# Designing an antibody Fv against a Nitrosopumilus HPt domain

The target is an HPt domain-containing protein from Nitrosopumilus: MSDEFLAVATREIGEDLAGLEAIFTICKNDRDVISNADNFQKHTHKIRGLAPMMGKASLGKISGSLDTLLKTVLPGNDVDGIFDLLSEILPFMKSLMADDACDFLAVEEKISKIQNVSN

The starting Fv, numbered sequentially along each chain: VH: EVQLVESGGGLVKPGGSLRLSCAASGFTYDFYFDHWVRQAPGKGLEWVSSINSDGSLIYYADSVKGRFTISRDNSGNSLFLQMNSLRVEDTAVYYCARDNLFELKDLETEGPFNWGQGTLVTVSS VL: QSVLTQTPSASGTPGQRVTISCSGSRSNIGRYDVYWFQQFPGAAPQLLIYRDDKRASGVPARFSGSKSDTSASLAISGLRSEDEAHYYCAAEDGSDDRWVFGGGTKVTVL

Co-folded model of the target and the binder:
Amino acid sequence: MSDEFLAVATREIGEDLAGLEAIFTICKNDRDVISNADNFQKHTHKIRGLAPMMGKASLGKISGSLDTLLKTVLPGNDVDGIFDLLSEILPFMKSLMADDACDFLAVEEKISKIQNVSN
Amino acid sequence: EVQLVESGGGLVKPGGSLRLSCAASGFTYDFYFDHWVRQAPGKGLEWVSSINSDGSLIYYADSVKGRFTISRDNSGNSLFLQMNSLRVEDTAVYYCARDNLFELKDLETEGPFNWGQGTLVTVSS
Amino acid sequence: QSVLTQTPSASGTPGQRVTISCSGSRSNIGRYDVYWFQQFPGAAPQLLIYRDDKRASGVPARFSGSKSDTSASLAISGLRSEDEAHYYCAAEDGSDDRWVFGGGTKVTVL
């Protein structure tokens, strides 16, 4: 694996994680998250595509689950608990860049609960 | 020099099967997406399927889901498209393509998106 | 038909500027890089423009790409007879996890 490619990808995913955090920082509730879902989704889409190839399988799976959730969330619809979910998940995603721990089952369950309500 | 070469096209009856291959050479990047793109006679380009370099992400166009299977070998030197339950509307030149950018904005590369020369699939009674 | 909308044809005389438009949506051109491909009759497509406005190696400077909002444009300045070809825009579409192409524009040099 090329060290140059790995270095560029690591930096750009870090920028996407920072982008998610920046958007979330201006959100105050579930409605704000829903209103910004497409802006969040831009970042989760890229992380989903790159993270597995960098050996960050857990980050890739979590990002994919969030990406799917964000695509199904309609602007203006209430989705109970998505703000609290992101407040927990975004720092966890950032930590997975440093150490890709295999603790994604509990996180996947939380995302799945939100998806079932939003359907 | 990078190169993609498709093979495996031919004439087949509706309901039949074909397996397309794409041989890749000269590529030095570890991050990429491979694509199958087809072009019916006299028509435009239509995306068919994609697979990333470690096989963890696979996507299909709705028109081929359940009938076509994209795969690759572990070396990244071969890309495949297994086409089952072929229909007349699947008649096209099938191209393989490799995207070396993989959404990276800051990667400097020559040949960021490369195409093969295509292989013709004809589905006819 | 095509998710990205291109006019089917454009024409000009040698030396003129021809502009090809590609209209998409927020889920594709509005968020993801636009590619332009050139295809001569009987040949495979070739990369012309990537990252919205970057020319591929060997592409003359008279080709330029641009993007505004959910639309992209390819301009050919100083049109030459060898520019007669089909031109396709393409982008990822994040709503359906797929790639989308325009229907193609045939450029004719009069």

All structures and changes in binding described here are predicted, not measured.

## The heavy-chain loops at target Met53

Would heavy-chain aspartate 30 to phenylalanine, aspartate 54 to leucine and phenylalanine 102 to leucine make a stronger or a weaker candidate?

Result: Weaker, the prediction says, so the start remains the working design. There, Asp30 hydrogen-bonds to the target's Met1 backbone, Asp54 rests against its Met53, and Phe102 covers its Gly49, Leu50 and Met53. Leucine may cover that nonpolar patch less well, but the variant has no reliable pose to confirm this.

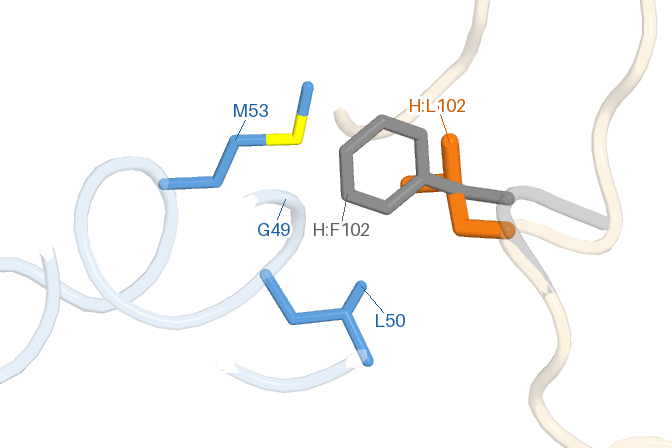
Heavy-chain phenylalanine 102 (old, gray) to leucine (new, orange), with target Gly49, Leu50 and Met53 in blue. Throughout, dashed lines are the polar contacts of just the one model drawn; the text counts only contacts that most of the models share.

## Around target Glu12 and His45

What happens to affinity with heavy-chain serine 53 to valine and lysine 105 to asparagine, plus light-chain glutamate 92 to histidine?

Result: Predicted affinity falls sharply. In the working design, Ser53 grazes target Met53, the Lys105 backbone hydrogen-bonds to target Glu12, and Glu92 hydrogen-bonds to target His45. Histidine could be a poorer partner for His45 than a carboxylate, though the variant cannot be placed with confidence.

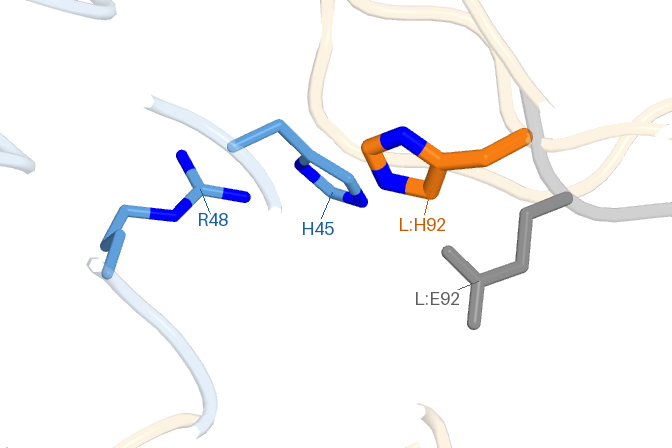
Light-chain glutamate 92 to histidine, with target His45 and Arg48.

Does the binder gain or lose affinity with heavy-chain phenylalanine 31 to leucine and lysine 105 to tyrosine, plus light-chain glutamate 92 to glutamine?

Result: It loses much of its predicted affinity, and no dependable pose emerges. The original Phe31 lies against target Phe5 and Met53. Glutamine keeps Glu92's shape without its charge, but with Lys105 also replaced again, the blame cannot be assigned.

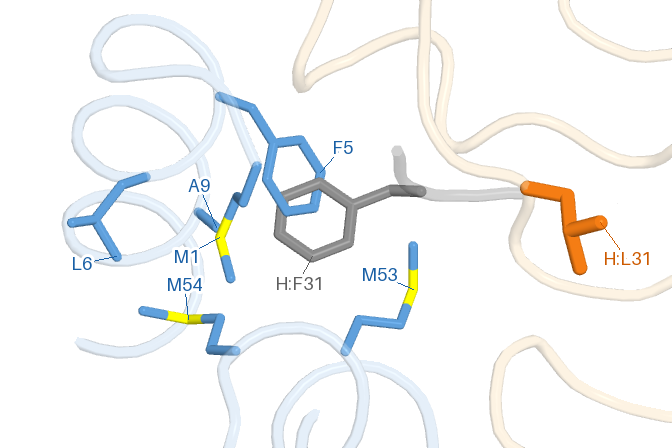
Heavy-chain phenylalanine 31 to leucine, with target residues including Met1, Phe5 and Met53.

Is the candidate stronger or weaker with heavy-chain tyrosine 29 to phenylalanine and aspartate 106 to glutamate, plus light-chain aspartate 97 to phenylalanine?

Result: Stronger, by prediction, and this becomes the working design. Position 29 loses its contact with target Phe5. The longer Glu106 keeps the salt bridge to target Arg11 and the backbone hydrogen bond to Glu12, still near the like charges of Glu12 and Glu15.

Light-chain Asp97 bridged target Arg48 and Lys71, close to the acidic Asp67. Phe97 instead lies against His45, Arg48 and Gly49, while light-chain Asp96 picks up Lys71. Adding aromatic packing while keeping a salt bridge plausibly outweighs the lost hydrogen bond from light-chain Gly94 to target Gln41, although no substitution is tested alone.

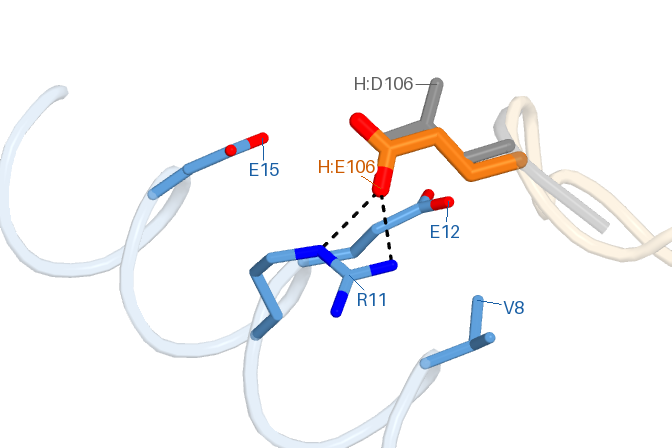
Heavy-chain aspartate 106 to glutamate, with target Val8, Arg11, Glu12 and Glu15.

How does affinity respond to heavy-chain phenylalanine 31 to isoleucine and glutamate 103 to aspartate, plus light-chain serine 95 to lysine?

Result: Modelled affinity drops steeply, leaving no trustworthy pose. In the working design, Phe31 only brushes the target, Glu103 lies along target Lys46 and hydrogen-bonds to it through the backbone, and Ser95 touches target His45 and Lys71. Aspartate shortens the reach along Lys46, and a lysine beside Lys71 could be repelled.

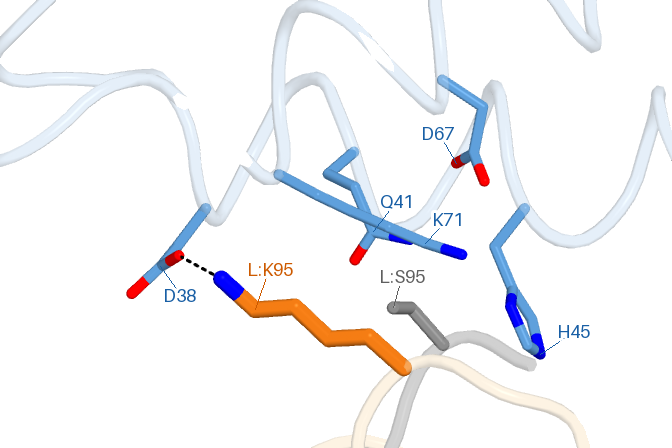
Light-chain serine 95 to lysine, with target residues including His45, Asp67 and Lys71.

## The heavy-chain CDR3 and the light-chain loops

Is affinity gained or lost with heavy-chain glutamate 106 to isoleucine and threonine 109 to aspartate, plus light-chain arginine 31 to tryptophan?

Result: Lost, according to the prediction. Ile106 gives up its links to target Arg11 and Glu12 to sit against Glu4 and Val8. Trp31 exchanges a salt bridge with target Asp38 for packing on Lys71, and neither residue at 109 makes steady contact. The new packing may not repay the lost polar bonds.

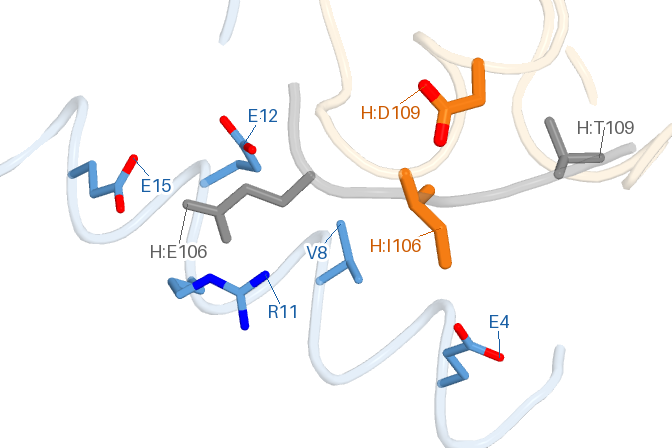
Heavy-chain glutamate 106 to isoleucine and threonine 109 to aspartate, with target Glu4, Val8, Arg11, Glu12 and Glu15.

Would heavy-chain phenylalanine 31 to tyrosine and leucine 107 to phenylalanine, plus light-chain phenylalanine 97 to leucine, strengthen or weaken the candidate?

Result: It is predicted to be much weaker. Phe31 makes only glancing contact, but Leu107 fits against target Glu4, Phe5 and Val8, where a ring might crowd. Leucine at 97 removes the flat face beside target His45. Without a credible pose, both explanations are guesses.

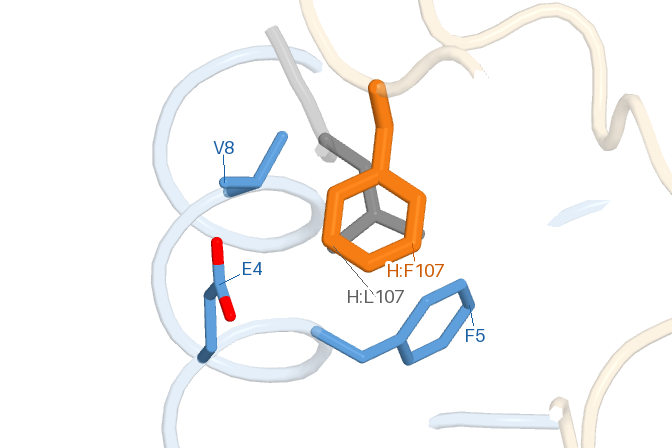
Heavy-chain leucine 107 to phenylalanine, with target Glu4, Phe5 and Val8.

What do light-chain arginine 31 to tryptophan, tyrosine 32 to proline and arginine 98 to glutamate do to affinity?

Result: Predicted affinity rises, and all three join the working design. Trp31 gives up the Asp38 salt bridge and spreads across target Gln41, Lys42 and His45. Pro32 only skims His45, where tyrosine had packed, and position 98 has no steady contact either way. Tryptophan sat elsewhere in the earlier variant that kept Tyr32, so proline may make room for it here.

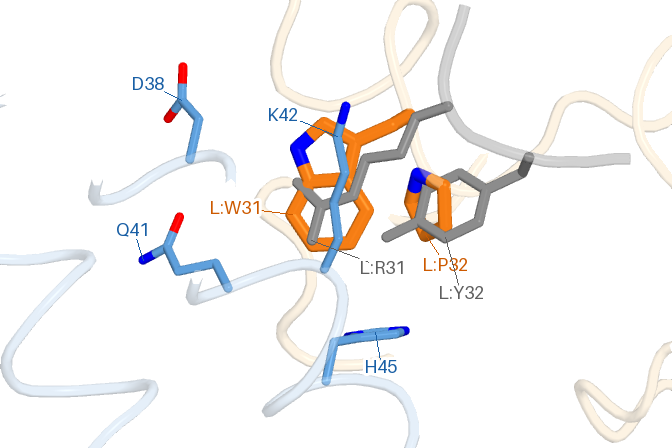
Light-chain arginine 31 to tryptophan and tyrosine 32 to proline, with target Asp38, Gln41, Lys42 and His45.

Do heavy-chain glutamate 106 to isoleucine, threonine 109 to aspartate and proline 112 to valine bring a gain or a loss?

Result: A large loss in computed affinity, with no convincing pose. Isoleucine again removes the charge that pairs with target Arg11. Thr109 and Pro112 have no steady target contact, though replacing proline could change the loop's shape.

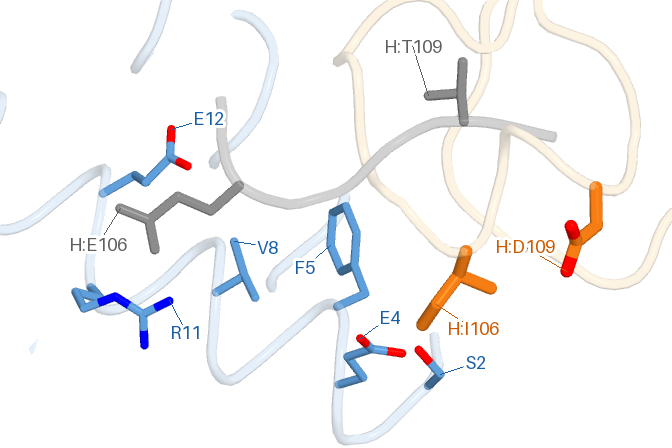
Heavy-chain glutamate 106 to isoleucine and threonine 109 to aspartate, overlaid on the earlier pose, with target residues including Val8, Arg11 and Glu12.

## Beside target Arg48

Is a variant with heavy-chain serine 56 to alanine and tyrosine 59 to valine, plus light-chain phenylalanine 97 to leucine, stronger or weaker?

Result: Far weaker, as modelled, and its placement is uncertain. Ser56 merely brushes target Pro52, whereas Tyr59 hydrogen-bonds to target Arg48 and Phe97 packs against it. Valine cannot make that bond and leucine lacks the ring, so Arg48 may lose support from both chains.

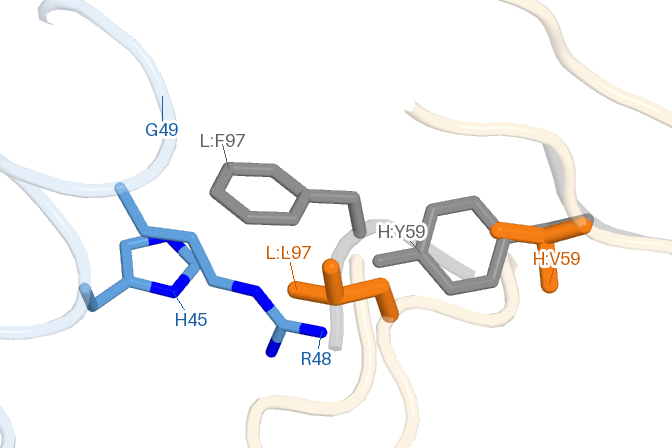
Light-chain phenylalanine 97 to leucine and heavy-chain tyrosine 59 to valine, overlaid on the earlier pose, with target His45, Arg48 and Gly49.

Where does affinity go with heavy-chain tyrosine 59 to tryptophan and lysine 105 to tyrosine, plus light-chain glutamate 92 to glycine?

Result: Far down, in the prediction. The substitutions remove the hydroxyl that meets target Arg48, the positive charge against Glu12 and the carboxylate that meets His45. Any of these could matter, and no reliable pose distinguishes them.

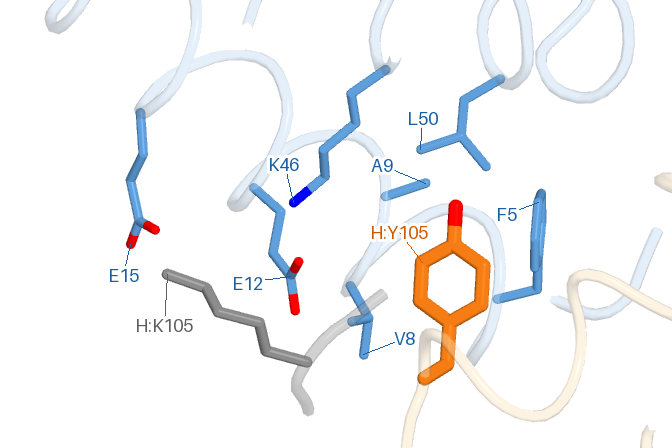
Heavy-chain lysine 105 to tyrosine, overlaid on the earlier pose, with target residues including Glu12, Glu15 and Lys46.

## The nonpolar patch around target Phe5

Does affinity grow or shrink with heavy-chain aspartate 30 to phenylalanine and phenylalanine 31 to leucine, plus light-chain serine 95 to threonine?

Result: Predicted affinity shrinks greatly. Position 30 goes from grazing target Met1 to packing on Phe5 and Met53, position 31 still just touches Met53, and Thr95 gains a backbone hydrogen bond to target Lys71. Meanwhile, heavy-chain Phe102 leaves Phe5 and Glu103 loses its bond to Lys46. This mixed exchange does not readily explain so large a drop.

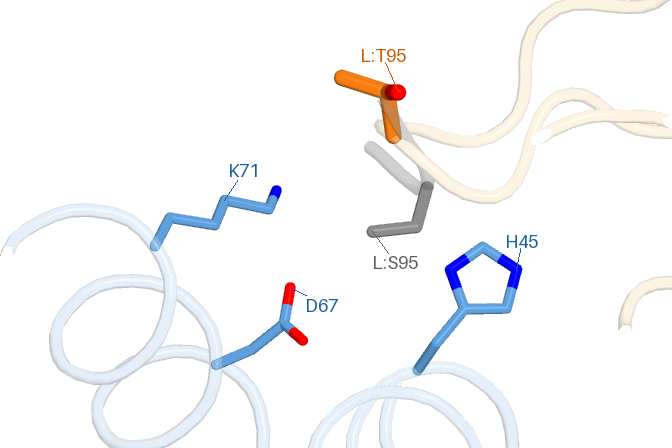
Light-chain serine 95 to threonine, with target His45, Asp67 and Lys71.

Would heavy-chain glutamate 103 to tyrosine and glutamate 106 to leucine, plus light-chain aspartate 96 to glycine, give a stronger or a weaker binder?

Result: A much weaker one is expected. Tyr103 leaves target Lys46 for Phe5, Leu50 and Met53, and hydrogen-bonds to the Gly49 backbone. Leu106 trades target Arg11 for packing on Phe5, Val8, Glu12 and Leu50. Gly96 forfeits Asp96's salt bridges to target Arg48 and Lys71. New nonpolar contact apparently cannot replace these charged partners.

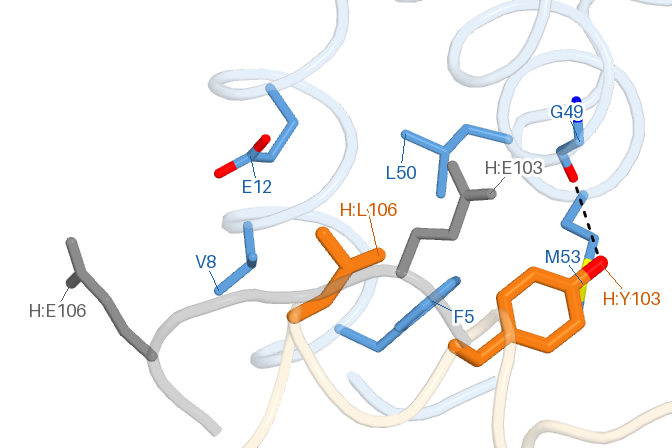
Heavy-chain glutamate 103 to tyrosine and glutamate 106 to leucine, with the old binder overlaid on the new pose beside target Phe5, Val8, Glu12, Gly49, Leu50 and Met53.

What becomes of affinity with heavy-chain leucine 57 to phenylalanine and leucine 104 to glycine, plus light-chain proline 32 to serine?

Result: Computed affinity falls heavily. Leu104 nestles among target Phe5, Val8, Ala9, Glu12 and Leu50, while glycine makes no steady contact. Phe57, like the leucine before it, only skims the Arg48 region, and Ser32 loses proline's light touch on His45. The pose shifts, and heavy-chain Glu103 and Lys105 lose their backbone hydrogen bonds, suggesting that Leu104 anchors the loop.

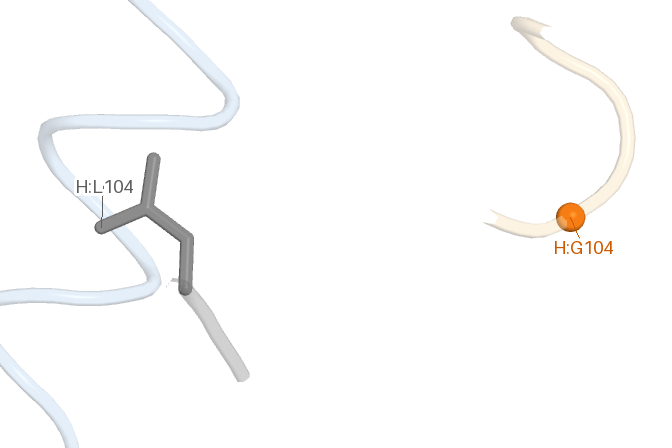
Heavy-chain leucine 104 to glycine, with the old binder overlaid on the new pose and no target residue near enough to draw.

## What this target wants

The best design carries heavy-chain Phe29 and Glu106 with light-chain Trp31, Pro32, Phe97 and Glu98. Its predicted binding is far better than the start's, with moderate confidence in the interface.

Final sequence: VH: EVQLVESGGGLVKPGGSLRLSCAASGFTFDFYFDHWVRQAPGKGLEWVSSINSDGSLIYYADSVKGRFTISRDNSGNSLFLQMNSLRVEDTAVYYCARDNLFELKELETEGPFNWGQGTLVTVSS VL: QSVLTQTPSASGTPGQRVTISCSGSRSNIGWPDVYWFQQFPGAAPQLLIYRDDKRASGVPARFSGSKSDTSASLAISGLRSEDEAHYYCAAEDGSDFEWVFGGGTKVTVL

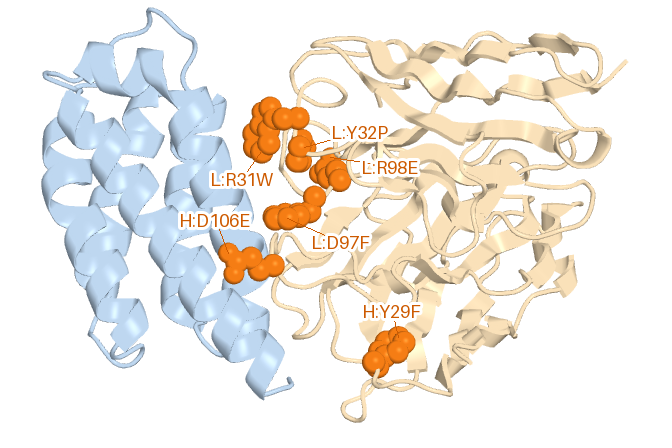
The final complex, target pale blue and binder pale orange, with side chains that differ from the start as orange spheres.

Because substitutions come in groups, each position's role is inferred. In the heavy chain, the predictions favor nonpolar Phe102, Leu104 and Leu107 around target Phe5, with Tyr32 over Gly49 and Met53. They also favor polar partners nearby: Glu103 at target Lys46, Lys105 at Glu12, an acid at 106 for Arg11, and Tyr59 at Arg48.

In the light chain, they favor aromatic Trp31 and Phe97 against target His45, a small Pro32 beside the tryptophan, Glu92 hydrogen-bonding to His45, and Asp96 bridging Arg48 and Lys71.

They disfavor variants that strip away Leu104, shrink Phe97 or swap the acids at heavy-chain 103 and 106 for hydrophobic residues. Every variant replacing heavy-chain Phe31 also fares poorly, despite its faint final contact with the target.